# Shaping a nanobody against a cyanobacterial hemerythrin-like protein

The target is a hemerythrin-like domain-containing protein from Cyanophyceae, and the sequence here may cover just one domain of it.

Target sequence: MSFDMYSGNLHDAIHPHEEYLLAIAANAPKKYPELTALRDRFYDDPRISVEQCDALLHELIDLLSDHVNKNDIISVNLISRLLSFFSLARRSDRAIVCKSD

The binder is a 125-residue nanobody with three binding loops, CDR1, CDR2 and CDR3, numbered sequentially along the chain.

Starting nanobody: QVQLQESGGGLVQAGGSLRLSCAASGHAKYADTMGWFRQAPGKEREFVGAINLRGGSTSYADSVKDRFTISRDNAKNTVYLEMNNLKPEDTAVYYCAAGFNPRRLVTNEEKYAYWGQGTQVTVSS

Predicted starting complex, target first:
Amino acid sequence: MSFDMYSGNLHDAIHPHEEYLLAIAANAPKKYPELTALRDRFYDDPRISVEQCDALLHELIDLLSDHVNKNDIISVNLISRLLSFFSLARRSDRAIVCKSD
Amino acid sequence: QVQLQESGGGLVQAGGSLRLSCAASGHAKYADTMGWFRQAPGKEREFVGAINLRGGSTSYADSVKDRFTISRDNAKNTVYLEMNNLKPEDTAVYYCAAGFNPRRLVTNEEKYAYWGQGTQVTVSS
Repeated sequence: MSFDMYSGNLHDAIHPHEEYLLAIAANAPKKYPELTALRDRFYDDPRISVEQCDALLHELIDLLSDHVNKNDIISVNLISRLLSFFSLARRSDRAIVCKSD
Repeated sequence: QVQLQESGGGLVQAGGSLRLSCAASGHAKYADTMGWFRQAPGKEREFVGAINLRGGSTSYADSVKDRFTISRDNAKNTVYLEMNNLKPEDTAVYYCAAGFNPRRLVTNEEKYAYWGQGTQVTVSS
């Protein structure tokens, strides 16, 4: 069961084995408020507004630089993949539709 | 890459005690919940118990309540299942599992993203 994110035809997912990344962010909720909020809504089919997408991009960059060990290639690749998705989705200037199931 | 490793299984006489360990490594150490499940031959895997890693609260299946205790050592990233007054029906492969989102029920296998390989517990009569 994955968390699917759609921006028109653009698609990415957060798979169960990737959910740990949101848990890392939630350990520092003042630094990562939008990632924490996404985790809180994870099973509620959330929508990600354009403004929230901008914030998530900044938080993912900060997470990559501040909280991910450079030797943790799995996390580096995961964050990079999500950055690519959110950057492309942001260009569409519309909300991202998520399906939690 | 193993994220969870169970140990401590073995053969024990009915009425005996055994302690299982589950060591978390890599990303499993960020779990909010650790669960224990077991699968007897020819049966579906069933919930045994779980611990919330932030507050330490525990829950147990009715069949093991008051006989099994889950505890943790956060410094070692290890969770334990202490099994007392063991019965032949406790014979199973025991699995630990790690969940990352607090909103799913602890009894639901879909909550858990990482699973150990399992350790055999055999209780002789």

The target's site includes a helical stretch bearing Pro16, His17, Glu19, Tyr20, Ala23 and Ile24. Around it lie Arg39, Asp40, Ile74 and Ser75, also in helices, and loop residues such as Met1, Tyr43 and Asp72.

The structures are modeled, so every effect on binding is a prediction rather than a measurement. Each variant is built on and compared with the current lead, the best design up to that point. Swaps always refer to nanobody residues.

## 1. Positions 27, 32 and 100

With tyrosine in place of His27, leucine in place of Asp32 and serine in place of Phe100, the nanobody is predicted to bind far worse. In the current lead, His27 hydrogen-bonds to the target's Asp72 and Ser75, Asp32 forms a salt bridge with its Arg39, and Phe100 lies against its Glu19, Tyr20 and Ala23. The variant has no reliable placement, and the blame cannot be divided.

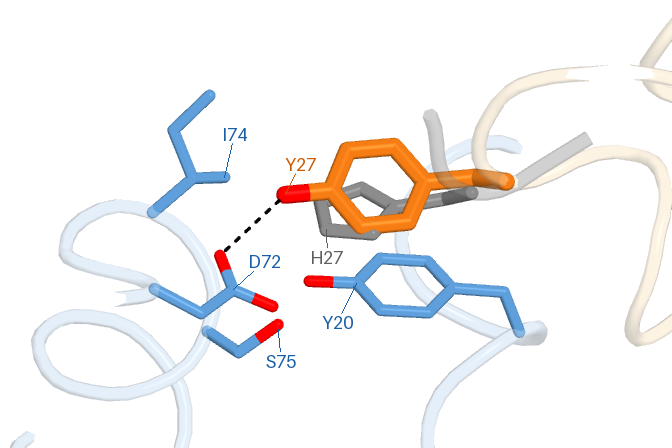
Tyrosine (orange) in place of His27 (gray), with the target's Tyr20, Asp72, Ile74 and Ser75 in blue. Throughout, dashed lines are the polar contacts of just the one model drawn; the text follows the consensus of the predictions, so the two can differ.

## 2. Positions 30, 110 and 114

Arginine in place of Tyr30, leucine in place of Glu110 and serine in place of Tyr114 are expected to give a far weaker binder. The original residues touch the target's Ile24, Met1 and His17, respectively. Removing two aromatic rings may cost too much contact surface, but the modeled complex is too uncertain to say.

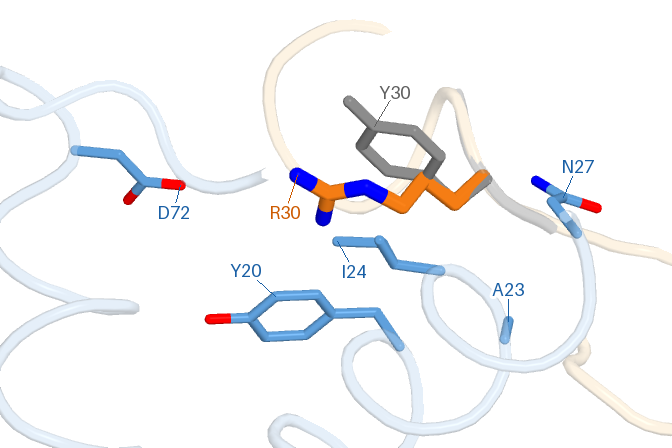
Arginine in place of Tyr30, overlaid on the earlier design's pose near the target's Tyr20, Ile24 and Asn27.

## 3. Position 113

Tyrosine in place of Ala113, in CDR3, is computed to be unfavorable. Both side chains meet the target's Pro16, so the ring finds no new partner. Meanwhile, the nanobody's Tyr114 stops leaning on the target's His17, and its Arg103 and Arg104 lose contacts with the target's Tyr43. The added bulk probably displaces the loop.

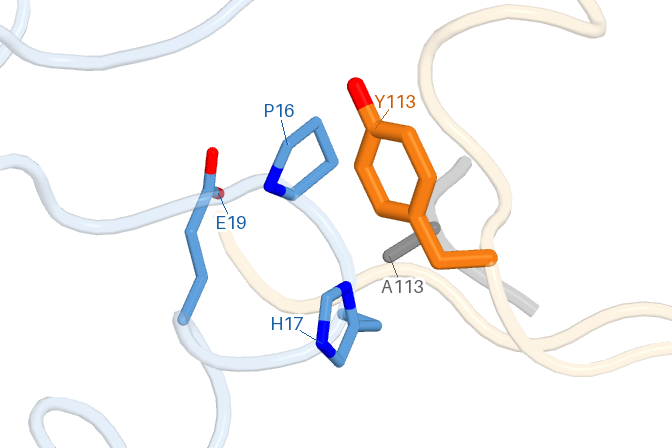
Tyrosine in place of Ala113, beside the target's Pro16, His17 and Glu19.

## 4. Position 100

Predicted affinity is far lower with leucine in place of Phe100. This CDR3 ring covers the target's Glu19, Tyr20 and Ala23, while its backbone hydrogen-bonds to the target's Arg39. With leucine, no dependable binding arrangement emerges. Being hydrophobic is apparently not enough: a broad, flat ring may fit this helix face as a smaller, branched chain cannot.

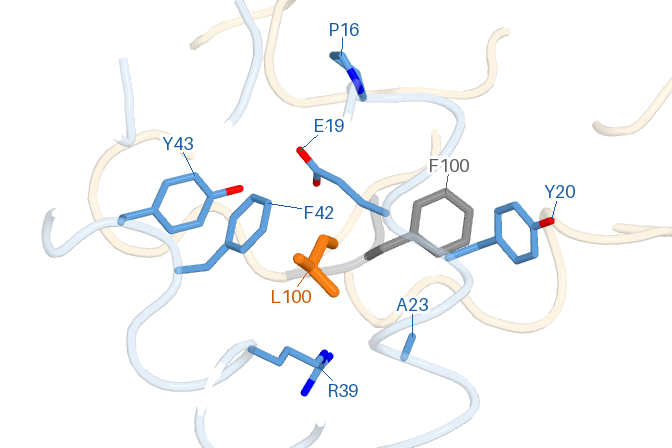
Leucine in place of Phe100, with the target's Glu19, Tyr20, Ala23 and Arg39.

## 5. Positions 30, 32 and 100

This variant has arginine in place of Tyr30, glycine in place of Asp32 and tyrosine in place of Phe100, and is predicted to bind far worse. Position 100 stays aromatic, but the ring facing the target's Ile24 and the acid facing its Arg39 are gone. The placement is unreliable, and the three swaps cannot be judged separately.

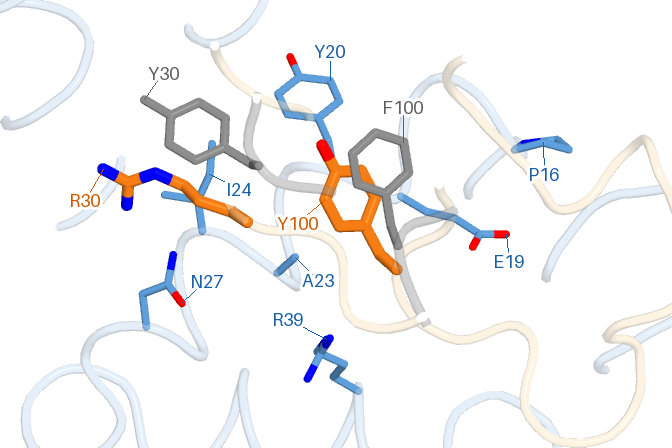
Tyrosine in place of Phe100 and arginine in place of Tyr30, near the target's Tyr20, Ile24 and Arg39.

## 6. Positions 27, 100 and 104

Leucine in place of His27, lysine in place of Phe100 and methionine in place of Arg104 are together computed to be highly unfavorable. Leucine cannot supply histidine's side-chain hydrogen bonds, lysine puts a charge where a ring sat, and methionine lacks the group that bonds Arg104 to the target's Tyr43. Any of these could contribute, as the variant finds no convincing position on the target.

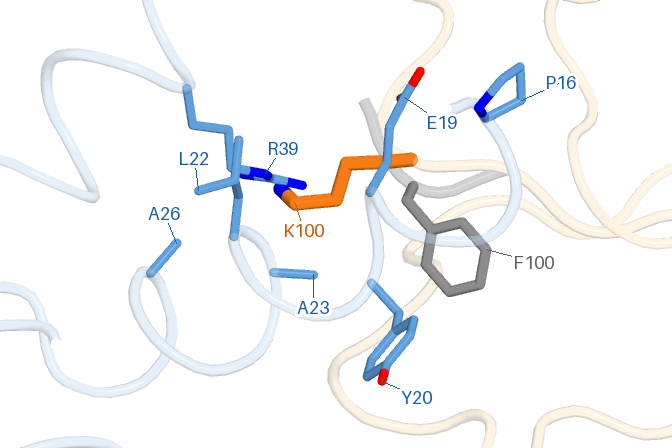
Lysine in place of Phe100, overlaid on the earlier design's pose near the target's Glu19, Tyr20 and Ala23.

## 7. Position 105

With arginine in place of Leu105, the nanobody is expected to be a stronger binder, and this variant becomes the current lead. Neither CDR3 side chain touches the target consistently. Elsewhere, the nanobody's Arg54 no longer sits close to the target's Arg39, which may ease repulsion between positive charges. Direct contacts do not explain the gain.

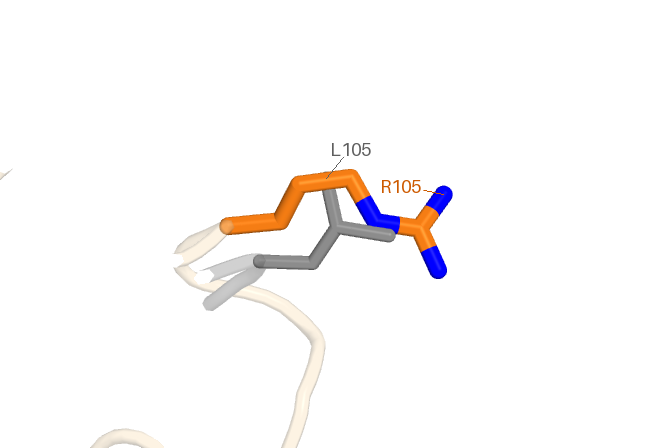
Arginine in place of Leu105, with no target residue near enough to be drawn.

## 8. Positions 55, 108 and 113

Aspartate in place of Gly55, arginine in place of Asn108 and glycine in place of Ala113 give higher predicted affinity, and all three are carried forward.

Position 55, in CDR2, stays clear of the target. In CDR3, Arg108 forms a salt bridge with the target's Asp101 where asparagine had no steady partner, and the nanobody's Lys111 joins it. Gly113 only grazes the target's Pro16 and His17, while neighboring Tyr114 gains contact with the target's Tyr20. Charge pairing and extra room for the loop are both plausible causes, but neither is isolated.

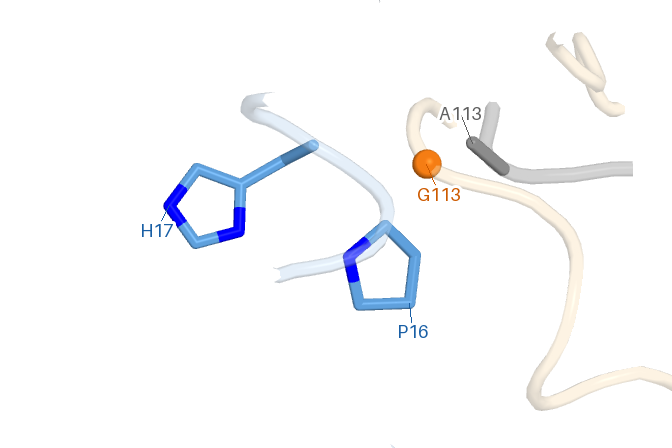
Glycine in place of Ala113, next to the target's Pro16 and His17.

## 9. Position 32

Tyrosine in place of Asp32, in CDR1, is predicted to bind worse. The salt bridge to the target's Arg39 gives way to a glancing contact. New interactions appear, including bonds from the nanobody's Arg104 to the target's Glu19 and Tyr43, but they do not compensate. A negative charge seems to suit this arginine better than a neutral ring does.

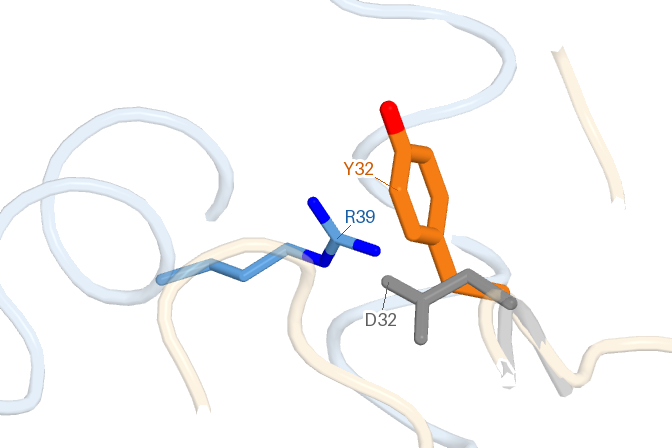
Tyrosine in place of Asp32, facing the target's Arg39.

## 10. Position 27

Putting isoleucine in place of His27 lowers predicted affinity. Histidine nestles among the target's Tyr20, Asp72 and Ile74 and hydrogen-bonds to its Asp72 and Ser75. Isoleucine keeps only the Tyr20 contact, and the nanobody's Tyr114 slips off that same residue. This CDR1 position appears to need polar atoms as well as bulk.

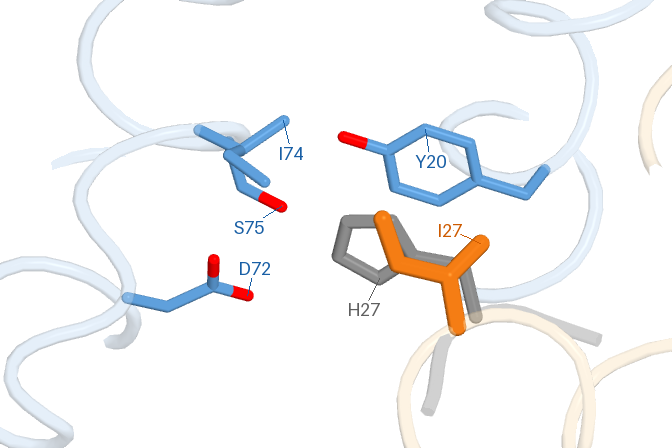
Isoleucine in place of His27, among the target's Tyr20, Asp72, Ile74 and Ser75.

## 11. Position 113

Asparagine in place of Gly113 is expected to make a weaker binder. Where glycine hardly meets the target, asparagine hydrogen-bonds to its Glu19 and the backbone of its Pro16. However, the nanobody's Lys111 loses the target's Asp101, and Tyr114 loses the target's Tyr20. As with tyrosine here, a larger side chain seems to unsettle its neighbors, outweighing any new bonds.

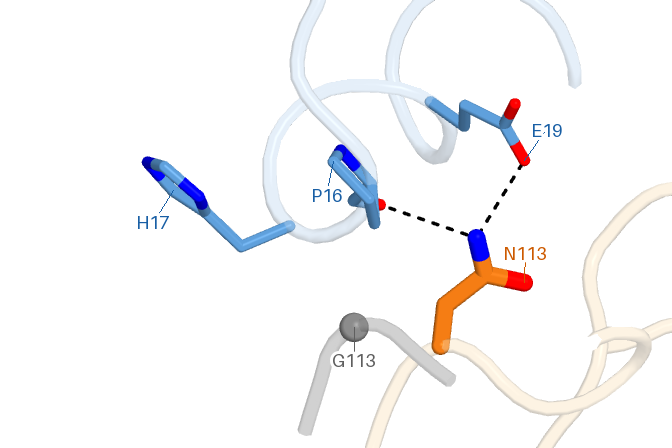
Asparagine in place of Gly113, with the target's Pro16, His17 and Glu19.

## 12. Positions 27, 101 and 114

Predicted affinity is much lower with phenylalanine in place of His27, tyrosine in place of Asn101 and phenylalanine in place of Tyr114. All three rings touch the target, but hydrogen bonds disappear: from position 27 to the target's Asp72 and Ser75, from 101 to its Arg39 backbone, and from 114 to its His17 backbone. Surface contact seems a poor substitute, though each swap's share is unknown.

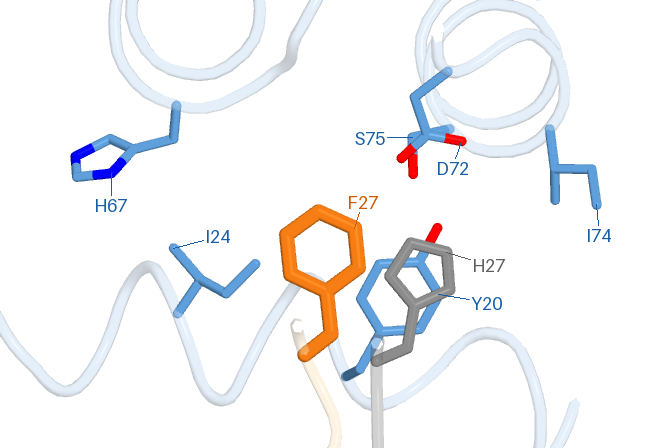
Phenylalanine in place of His27, near the target's Tyr20, Ile24, Asp72 and Ser75.

## 13. Position 30

Aspartate in place of Tyr30, in CDR1, is computed to be strongly unfavorable. It still reaches the target's Ile24, but a small, charged group is a poor match for a hydrophobic side chain. The nanobody's His27 also loses the target's Ile74, and Tyr114 loses the target's Tyr20, suggesting that the ring helps seat the wider interface.

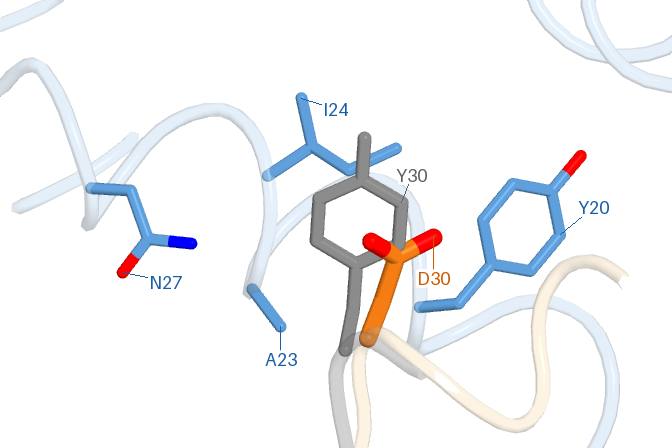
Aspartate in place of Tyr30, by the target's Tyr20, Ala23, Ile24 and Asn27.

## 14. Position 30

Phenylalanine in place of Tyr30 leaves predicted affinity about the same, and the current lead keeps tyrosine. Either ring rests on the target's Ile24. Taken with the aspartate variant, this suggests that the ring does the work and the hydroxyl is dispensable.

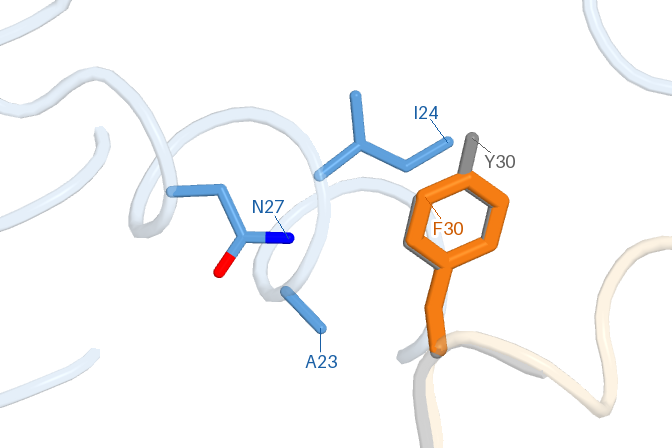
Phenylalanine in place of Tyr30, by the target's Ala23, Ile24 and Asn27.

## 15. Positions 100, 105 and 114

A nanobody with methionine in place of Phe100, leucine in place of Arg105 and leucine in place of Tyr114 is predicted to bind far worse. Met100 keeps the target's Glu19 and Tyr20 and gains a backbone bond to its Arg39, but misses its Ala23. Leu105 just brushes the target's Tyr43, and Leu114 gives up its His17 and Tyr20 altogether. The nanobody's Asp32 also loses its salt bridge. The missing rings may matter, but reversing the earlier swap at 105 could too.

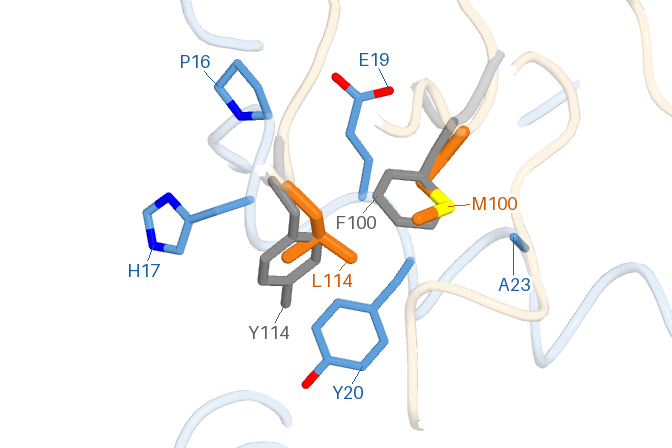
Methionine in place of Phe100 and leucine in place of Tyr114, along the target's His17, Glu19, Tyr20 and Ala23.

## 16. Position 111

With alanine in place of Lys111, in CDR3, predicted affinity is lower. Short and uncharged, alanine cannot keep the salt bridge to the target's Asp101, and the nanobody's Asn101 loses its bond to the target's Arg39 backbone. Although Arg104 picks up the target's Glu19 and Tyr43, lysine's reach and charge appear to be worth more.

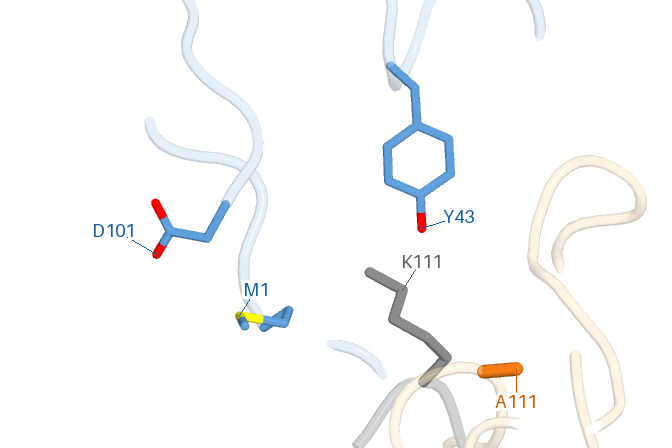
Alanine in place of Lys111, with the target's Met1, Tyr43 and Asp101.

## 17. Position 27

Glycine in place of His27 is expected to give a much weaker binder. The hydrogen bonds to the target's Asp72 and Ser75 vanish, leaving only a faint touch on its Tyr20. The predicted loss exceeds that with isoleucine, which suggests that filling this space counts alongside the bonds.

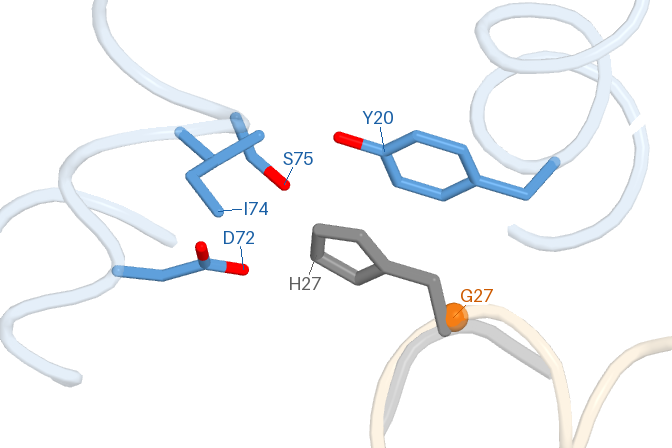
Glycine in place of His27, opposite the target's Tyr20, Asp72, Ile74 and Ser75.

## 18. Position 102

Methionine in place of Pro102 is computed to be favorable and joins the current lead. By this stage, the proline has no steady target contact, and methionine only skims the target's Tyr43, too little to explain the gain. Releasing proline's backbone constraint may let CDR3 settle differently.

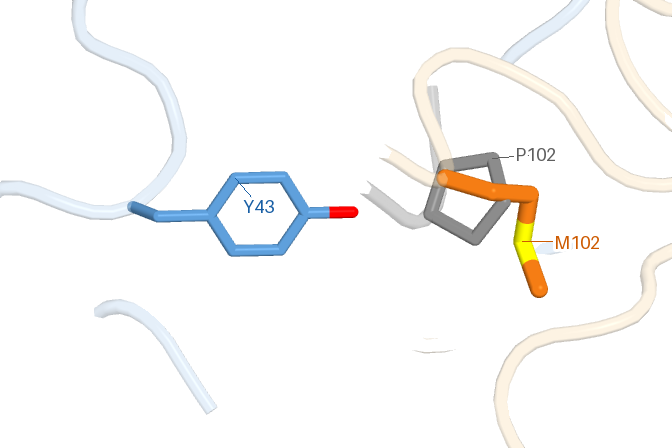
Methionine in place of Pro102, near the target's Tyr43.

## 19. Position 54

Predicted affinity is essentially unchanged with tyrosine in place of Arg54, so arginine stays. Arginine makes marginal contact with the target's Asn27, and tyrosine has no consistent partner. This CDR2 position seems to contribute little.

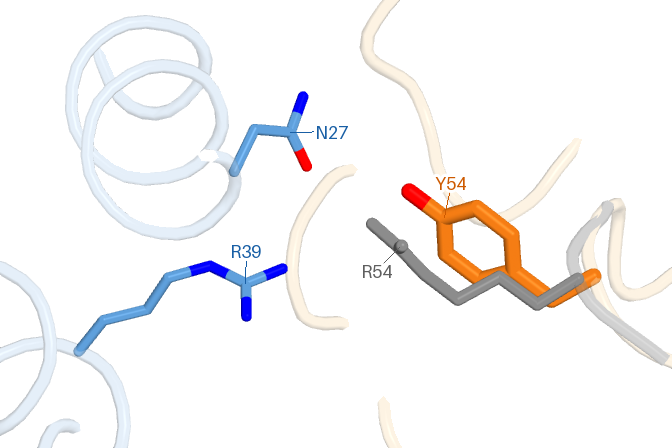
Tyrosine in place of Arg54, with the target's Asn27 and Arg39.

## What the predictions favor

The best design is variant 18, which carries Asp55, Met102, Arg105, Arg108 and Gly113. It is predicted to bind far better than the starting nanobody, with a confidently modeled interface.

Final nanobody: QVQLQESGGGLVQAGGSLRLSCAASGHAKYADTMGWFRQAPGKEREFVGAINLRDGSTSYADSVKDRFTISRDNAKNTVYLEMNNLKPEDTAVYYCAAGFNMRRRVTREEKYGYWGQGTQVTVSS

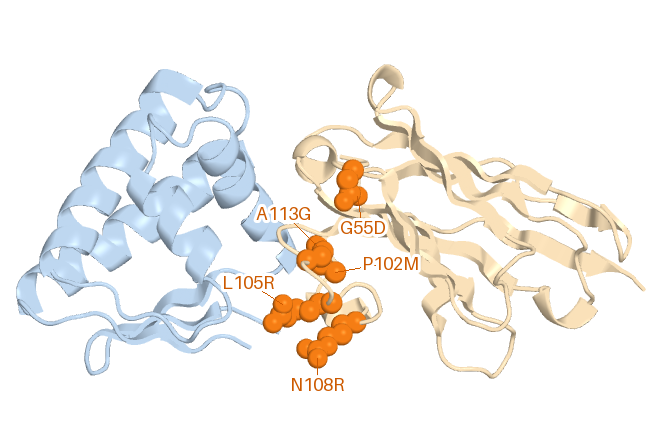
The final complex, with the target in pale blue, the nanobody in pale orange and side chains that differ from the start as orange spheres.

In CDR1, the predictions favor histidine at 27, both to fill the space by the target's Tyr20 and Ile74 and to hydrogen-bond with its Asp72 and Ser75. They also favor an aromatic ring at 30 against the target's Ile24 and an acid at 32 opposite its Arg39.

In CDR3, they favor phenylalanine at 100 over the target's Glu19 and Tyr20, and lysine at 111, which in the final model pairs with the target's Glu19 instead of its Asp101 and bonds to its Tyr43. Arginine at 105, which ends up against that tyrosine, and methionine at 102 each improve predicted binding. Asn101 and Arg103 hydrogen-bond to the target's backbone around Arg39, and Tyr114 meets its His17 and Tyr20, though none of these three is tested alone.

The swaps to avoid are those that enlarge position 113, trade away the rings at 30 or 100, remove the charges at 32 or 111, or strip position 27 of its hydrogen bonds. On this target, the predictions favor keeping those anchors and adjusting the loop residues around them.